Editing a nanobody against a Leifsonia aquatica helix-turn-helix protein

The target is a DNA-binding helix-turn-helix protein from Leifsonia aquatica: MARTALTDDERAVGVRLGEALRQRRGIAQLSREGVARDAHISVETLRKAEQGHSPAISFLVLHRICRTLGLSLDALAQTLTEPVEDID

The starting nanobody, numbered sequentially along its chain: QVQLVESGGGLVQPRGSLRLSCAASGFTFSEAVMSWYRQAPGKEREMVSTISATGRLTNYSDSVKGRFTISRDNAKNTVYLHMNSLKPEDTAVYYCNAQTDDEQPWGQGTQVTVSS

The two are predicted to dock like this:
């Protein structure tokens, strides 16, 4: 999807992905620098993902990050594909 | 049933060494981030060290950096804490913790006492 602006749904996926990664890394108390190094990406790439700006992150990169953090790909995928629920 | 069982604590003299072990069962150990925490009487529980699920990334609190080493053996479902150059302020109950998708189980703790 090069050159196409993100839809609202894609933006929401990016936010959910970023929050899951940031939260799991924070709970594990692992540095962004270390996780980025282990996943073979720049710290800036990881920072953007955690900020919700990378809904199209490659599977290989995501797999590496998730393995480092012990986050199941199945659990993450379920979060990304669930309908948005009304929270009153 | 998820269990974490710490062992290896005891009484040790200052500048001594000790190795703690935490045997895990009931979850996929190789997919979990493992950590050691400690709590001294009257103090809050604090992180000591953590190790990524891959085993390639570690972190240490400033107070133990350079003296303690965390490692894991996924074939034995066990995480270790090698403690060197022990000080009286290292006296605490040491707890093993796992980070999984569904829960963050804790062990029962093992007492480390460094006599002054």
């Amino acid at each position: 999807m090069a050159r196409t602006a993100l839809t609202d749904d894609e933006r929401a996926v990016g936010v959910r992905l970023g929050e899951a990664l940031r939260q799991r890394r924070g709970i594990a108390q692992l540095s962004r620098e270390g996780v980025a190094r282990d996943a073979h990406i720049s710290v800036e790439t990881l920072r953007k993902a955690e900020q919700g700006h990378s809904p199209a992150i490659s599977f290989l990169v995501l797999h590496r990050i998730c393995r480092t953090l012990g986050l199941s790909l199945d659990a993450l995928a379920q979060t990304l594909t669930e309908p948005v629920e009304d929270i009153d | 049933q998820v269990q974490l069982v710490e062992s290896g604590g005891g009484l040790v003299q200052p500048r001594g060494s000790l190795r703690l072990s935490c045997a895990a069962s009931g979850f996929t150990f190789s997919e979990a981030v493992m950590s050691w925490y400690r709590q001294a009487p009257g103090k809050e529980r604090e992180m000591v060290s953590t190790i990524s699920a891959t085993g390639r990334l570690t972190n240490y609190s400033d107070s133990v950096k350079g003296r303690f080493t965390i490692s894991r053996d996924n074939a034995k479902n066990t995480v270790y804490l090698h403690m060197n150059s022990l000080k009286p302020e290292d006296t605490a109950v040491y707890y093993c913790n796992a980070q999984t998708d569904d829960e963050q189980p804790w062990g029962q703790g093992t007492q480390v006492t460094v006599s002054s």

All structures and binding effects here are computed predictions that have not been checked by experiment.

1. Does predicted binding go up, go down or stay flat with T50->Y in the binder's CDR2? Result: Far down. T50 hydrogen-bonds to the backbone of target A28 and rests against target L30. The variant cannot be placed reliably, so its contacts are unknown, but a tyrosine ring may be too bulky here. T50 stays.

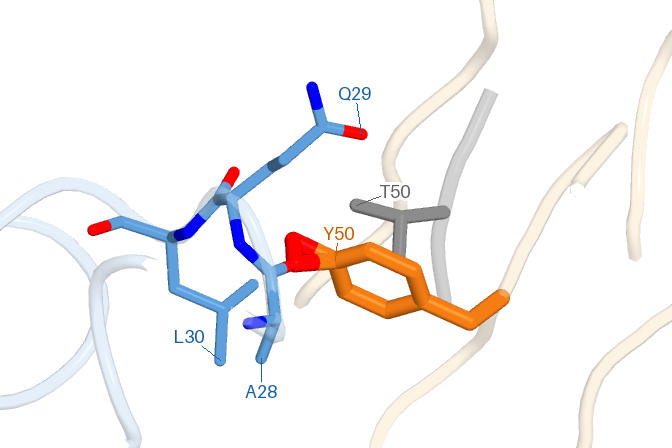
T50->Y beside target A28, Q29 and L30, with the old side chain gray, the new one orange and target residues blue. Dashes in these pictures mark polar contacts in a single prediction; the discussion ignores those that don't recur across predictions.

2. What does Q99->W in CDR3 do to the interaction with the target? Result: It greatly loosens the modelled interaction. Binder Q99 lies against target I27. Tryptophan might seem a good partner for isoleucine, yet no dependable complex emerges, perhaps because the rigid ring lacks room. Q99 stays.

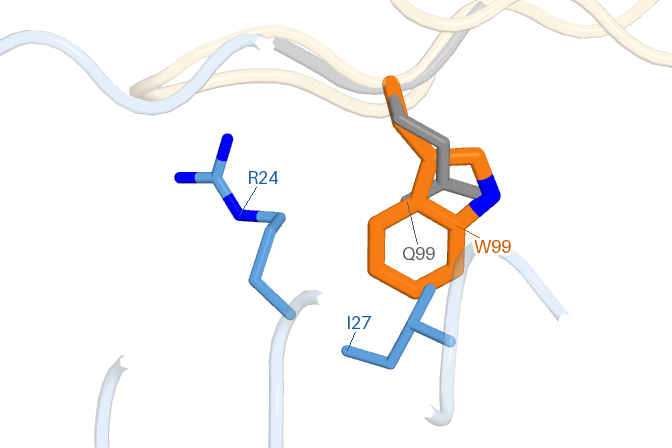
Q99->W, laid onto the earlier design's pose, with target R24 and I27.

3. What is the binding consequence of S52->L in CDR2 with D101->V in CDR3? Result: Sharply reduced predicted binding. Binder S52 touches target T68, while binder D101 forms a salt bridge with target R24 and hydrogen bonds with target S72. Valine's side chain can make neither, but the variant's placement is uncertain and either edit could be responsible. Both are dropped.

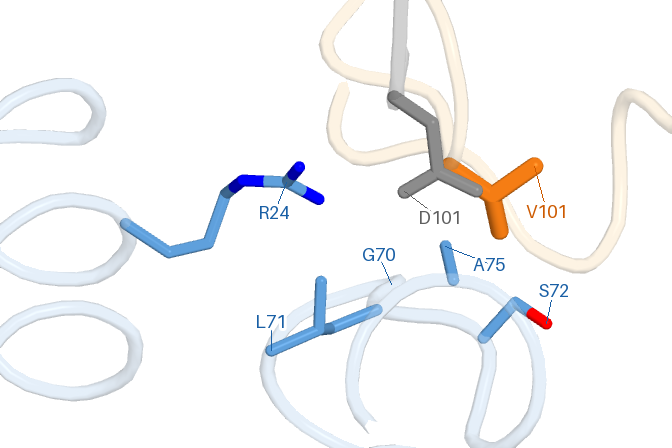
D101->V with target R24, G70, L71, S72 and A75.

4. Up, down or flat: how do S52->G and R56->D in CDR2 affect predicted binding? Result: Far down. Binder R56 pairs with target D38, so an aspartate could turn attraction into repulsion, while glycine removes the side chain that meets target T68. The variant has no trustworthy pose to check either idea against, and neither edit is kept.

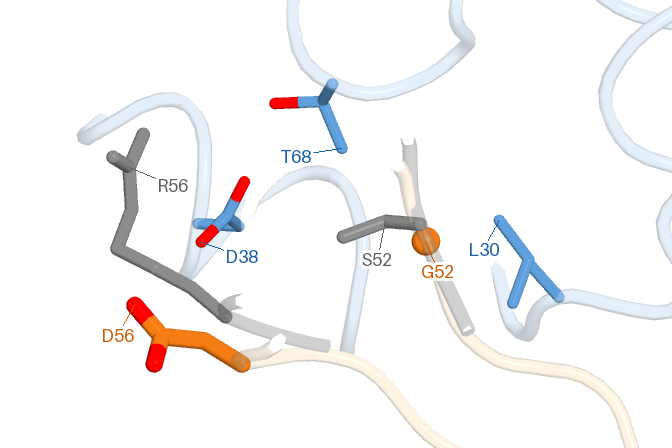
R56->D and S52->G with target L30, D38 and T68.

5. What do A53->P in CDR2 and D102->W in CDR3 do to the interaction? Result: They greatly tighten it in the prediction. Proline gives up alanine's backbone hydrogen bond with target T68 and only grazes that area. Tryptophan reaches target A75, where aspartate had no steady contact. Binder T50 gains contact with target Q29, and the backbone of binder Q99 bonds to target R24, while binder Y37, S52 and T54 lose interactions. A stiffer loop and added nonpolar contact could each help, and both edits enter the working design.

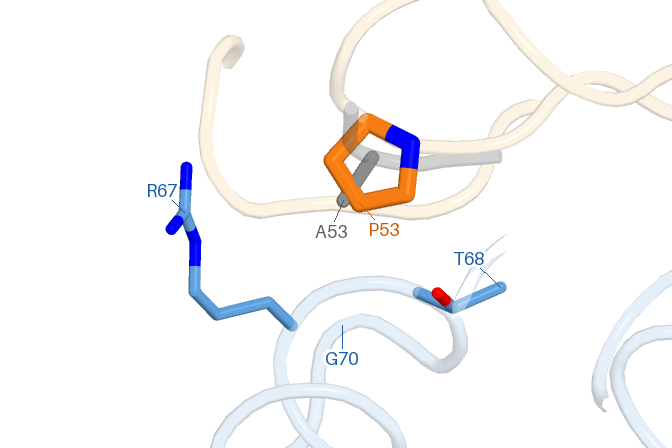
A53->P with target R67, T68 and G70.

6. How does binding fare with E31->F in CDR1 and N59->E in CDR2? Result: Predicted binding is essentially unaltered. Either side chain at binder position 31 merely brushes target G70. Binder N59 bonds to the backbone of target Q29, whereas glutamate bonds to target S31 and touches target L30, apparently an even trade. Neither edit is carried forward.

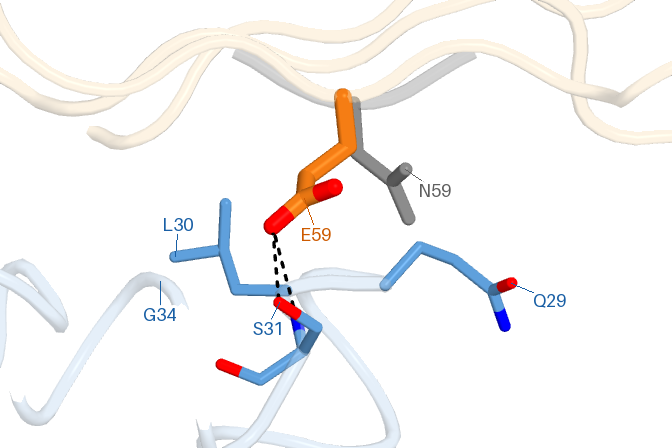
N59->E with target Q29, L30, S31 and G34.

7. Does D101->V alone send predicted binding up or down, or leave it flat? Result: Down. The aspartate hydrogen-bonds to both the backbone and side chain of target S72. Valine still touches that serine but makes neither bond, and binder positions 101 and 102 both lose contact with target A75. This spot seems to need a polar partner, and D101 stays.

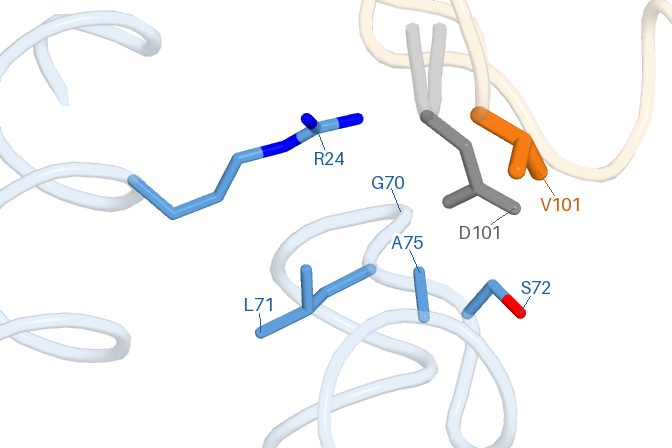
D101->V with target R24, G70, L71, S72 and A75.

8. What does P53->Q do to the interaction? Result: It is predicted to loosen it severely. Binder P53 only skims target R67, T68 and G70, yet glutamine leaves the nanobody without a convincing pose. Such light contacts do not explain the loss, which may reflect loop shape or limited space. P53 stays.

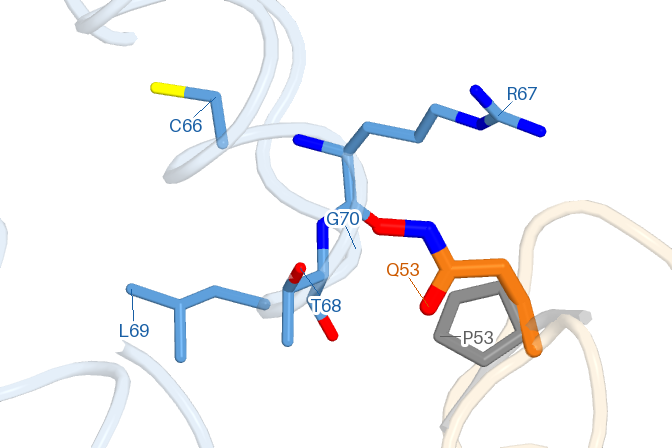
P53->Q with target C66, R67, T68, L69 and G70.

9. What follows for binding from Q99->N together with W102->D? Result: Reduced predicted binding. Asparagine loses glutamine's packing against target I27 and the bond from its own backbone to target R24. Aspartate gives up tryptophan's contact with target A75. A regained salt bridge between binder D101 and target R24 does not make up the difference, and both edits are dropped.

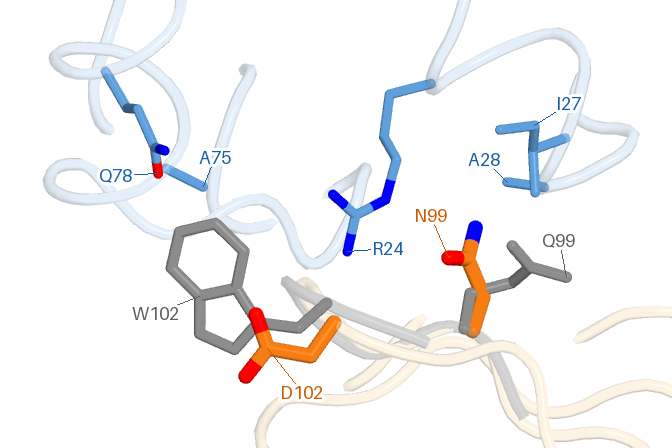
Q99->N and W102->D with target R24, I27, A28, A75 and Q78.

10. Up, down or flat: where does Q99->N alone take predicted binding? Result: About flat. Asparagine again makes only glancing contact with target R24 and I27, so glutamine's closer fit appears dispensable. That points to the removal of binder W102 as the main cost in round 9. The working design keeps Q99.

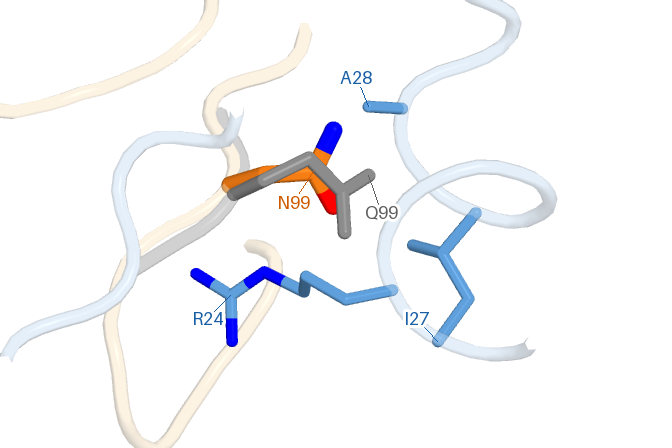
Q99->N with target R24, I27 and A28.

11. What do E31->D in CDR1 and L57->R in CDR2 do to the interaction? Result: They loosen the modelled interaction. Binder position 31 stays at the fringe, near target G70. Binder L57 covers target L30, G34 and V35, while arginine leaves the leucine and valine and forms a salt bridge with target D38, close to the positive target R37. Lost nonpolar packing and charge repulsion are plausible causes, though the edits are not separated. Neither is kept.

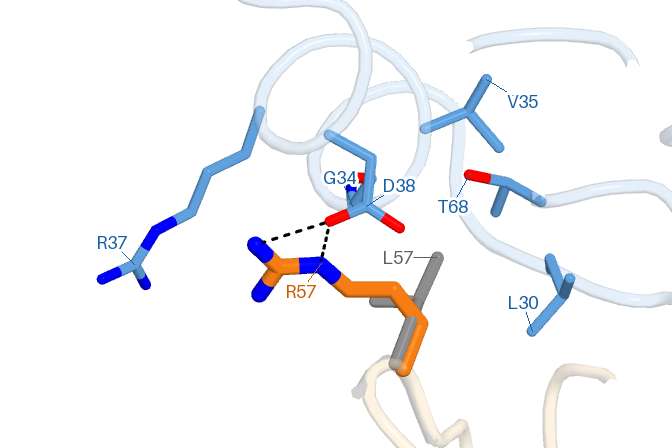
L57->R with target L30, G34, V35, R37, D38 and T68.

12. What is the binding consequence of P53->G? Result: Reduced binding is predicted. Proline's faint contacts with target R67, T68 and G70 disappear. Since both tiny glycine and longer glutamine fare worse, proline's value may lie in restraining the backbone with a compact ring. P53 stays.

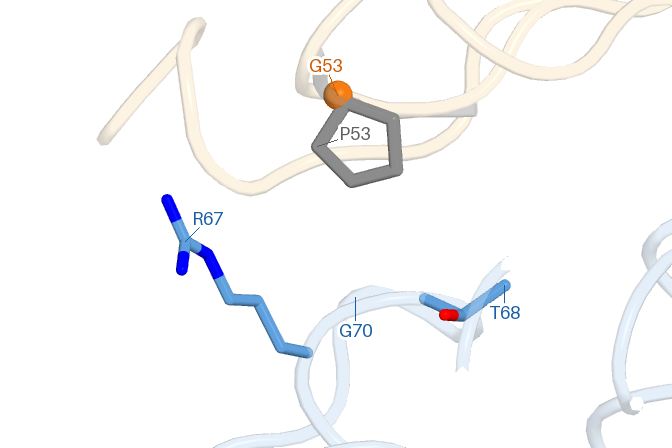
P53->G with target R67, T68 and G70.

13. Is predicted binding up, down or flat with T100->R in CDR3? Result: Up. The backbone of binder T100 bonds to target R24, whereas arginine hardly touches target R24 and G70, so its own contacts do not explain the gain. Its neighbours may, since binder D101 adds a backbone-to-backbone bond with target G70 while easing off its packing on target S72, and binder W102 moves from target A75 to A20 and Q23. R100 joins the working design.

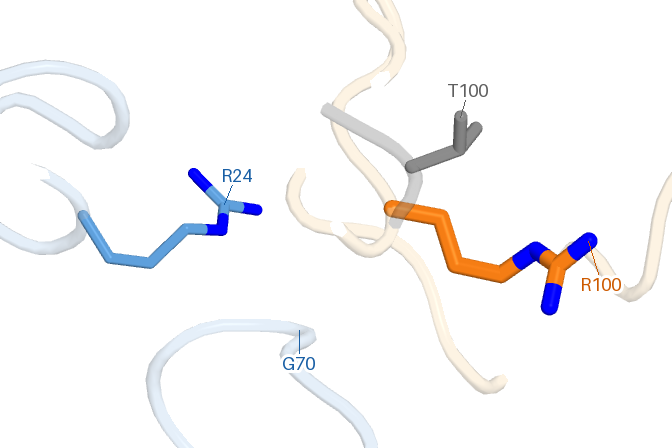
T100->R with target R24 and G70.

14. What does D101->Q do to the interaction? Result: It loosens the predicted interaction. Glutamine preserves the backbone bonds to target R24 and G70 but loses the hydrogen bonds to target S72, and binder W102 slips off target Q23 and I27. Polarity alone seems insufficient, and aspartate's short reach or charge probably matters. D101 stays.

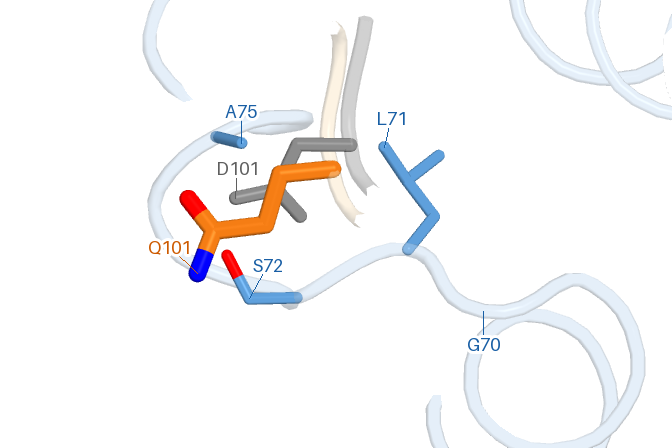
D101->Q with target G70, L71, S72 and A75.

15. How does binding fare with S52->A in CDR2 and Q104->Y in CDR3? Result: Enhanced predicted binding. Alanine, like serine, only brushes the target, and tyrosine takes over glutamine's contact with target I27. Binder T54 now hydrogen-bonds to target D38, and binder L57 leans on the same residue. Binder W102 leaves target Q23 and I27 and bonds to the backbone of target A75. Neither edit can be credited alone, and both join the working design.

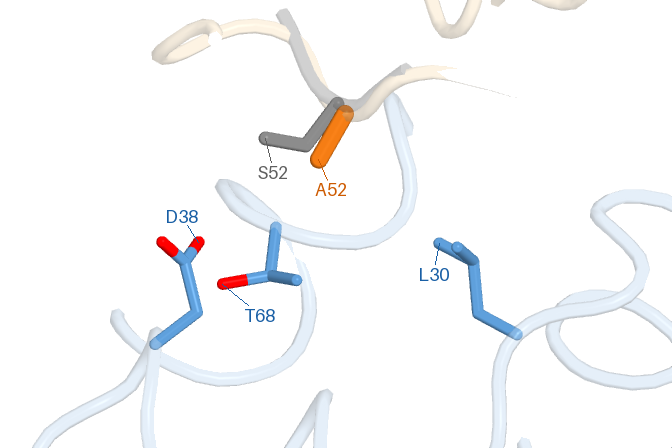
S52->A with target L30, D38 and T68.

16. Up, down or flat: how do T50->H and Q99->A affect predicted binding? Result: Far down. Histidine keeps the bond to the backbone of target A28 but packs against target A28 and Q29 instead of L30. Alanine keeps its backbone bond to target R24 but loses both the packing and the hydrogen bond with target I27. Either change could be costly, and both edits are dropped.

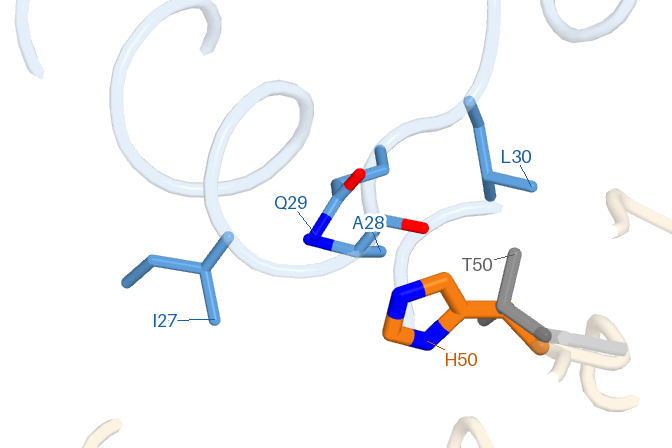
T50->H with target I27, A28, Q29 and L30.

The best design overall is the working design from round 15, which carries S52->A, A53->P, T100->R, D102->W and Q104->Y. Its interface is modelled with confidence, and it is predicted to bind far better than the starting nanobody.

Its sequence is: QVQLVESGGGLVQPRGSLRLSCAASGFTFSEAVMSWYRQAPGKEREMVSTIAPTGRLTNYSDSVKGRFTISRDNAKNTVYLHMNSLKPEDTAVYYCNAQRDWEYPWGQGTQVTVSS

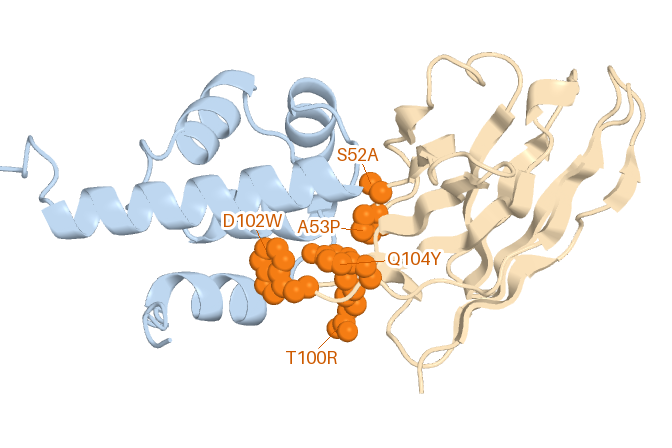
The whole final complex, with the target pale blue, the binder pale orange and side chains that differ from the start as orange spheres.

Around CDR2, the predictions favor compact side chains and nonpolar packing edged with polar bonds. Binder T50 bonds to the backbone of target A28, binder V33 in CDR1 rests on target A28 and L69, and binder L57 covers target L30, G34 and V35. Binder T54 and R56 offer a hydroxyl and a positive charge to target D38, and proline is the preferred residue at binder position 53.

In CDR3, they favor aspartate at 101 for hydrogen bonds with target S72, and tryptophan at 102 to spread across target A20, R24, L71 and T79. Binder Q99 and Y104 meet target I27, although asparagine is tolerated at 99, and arginine at 100 seems to help indirectly.

The predictions argue against tyrosine at binder position 50, glycine or glutamine at 53, tryptophan at 99, and valine or glutamine at 101. With less certainty, because these edits come only in pairs, they also disfavor histidine at 50, leucine or glycine at 52, aspartate at 56, arginine at 57 and alanine at 99.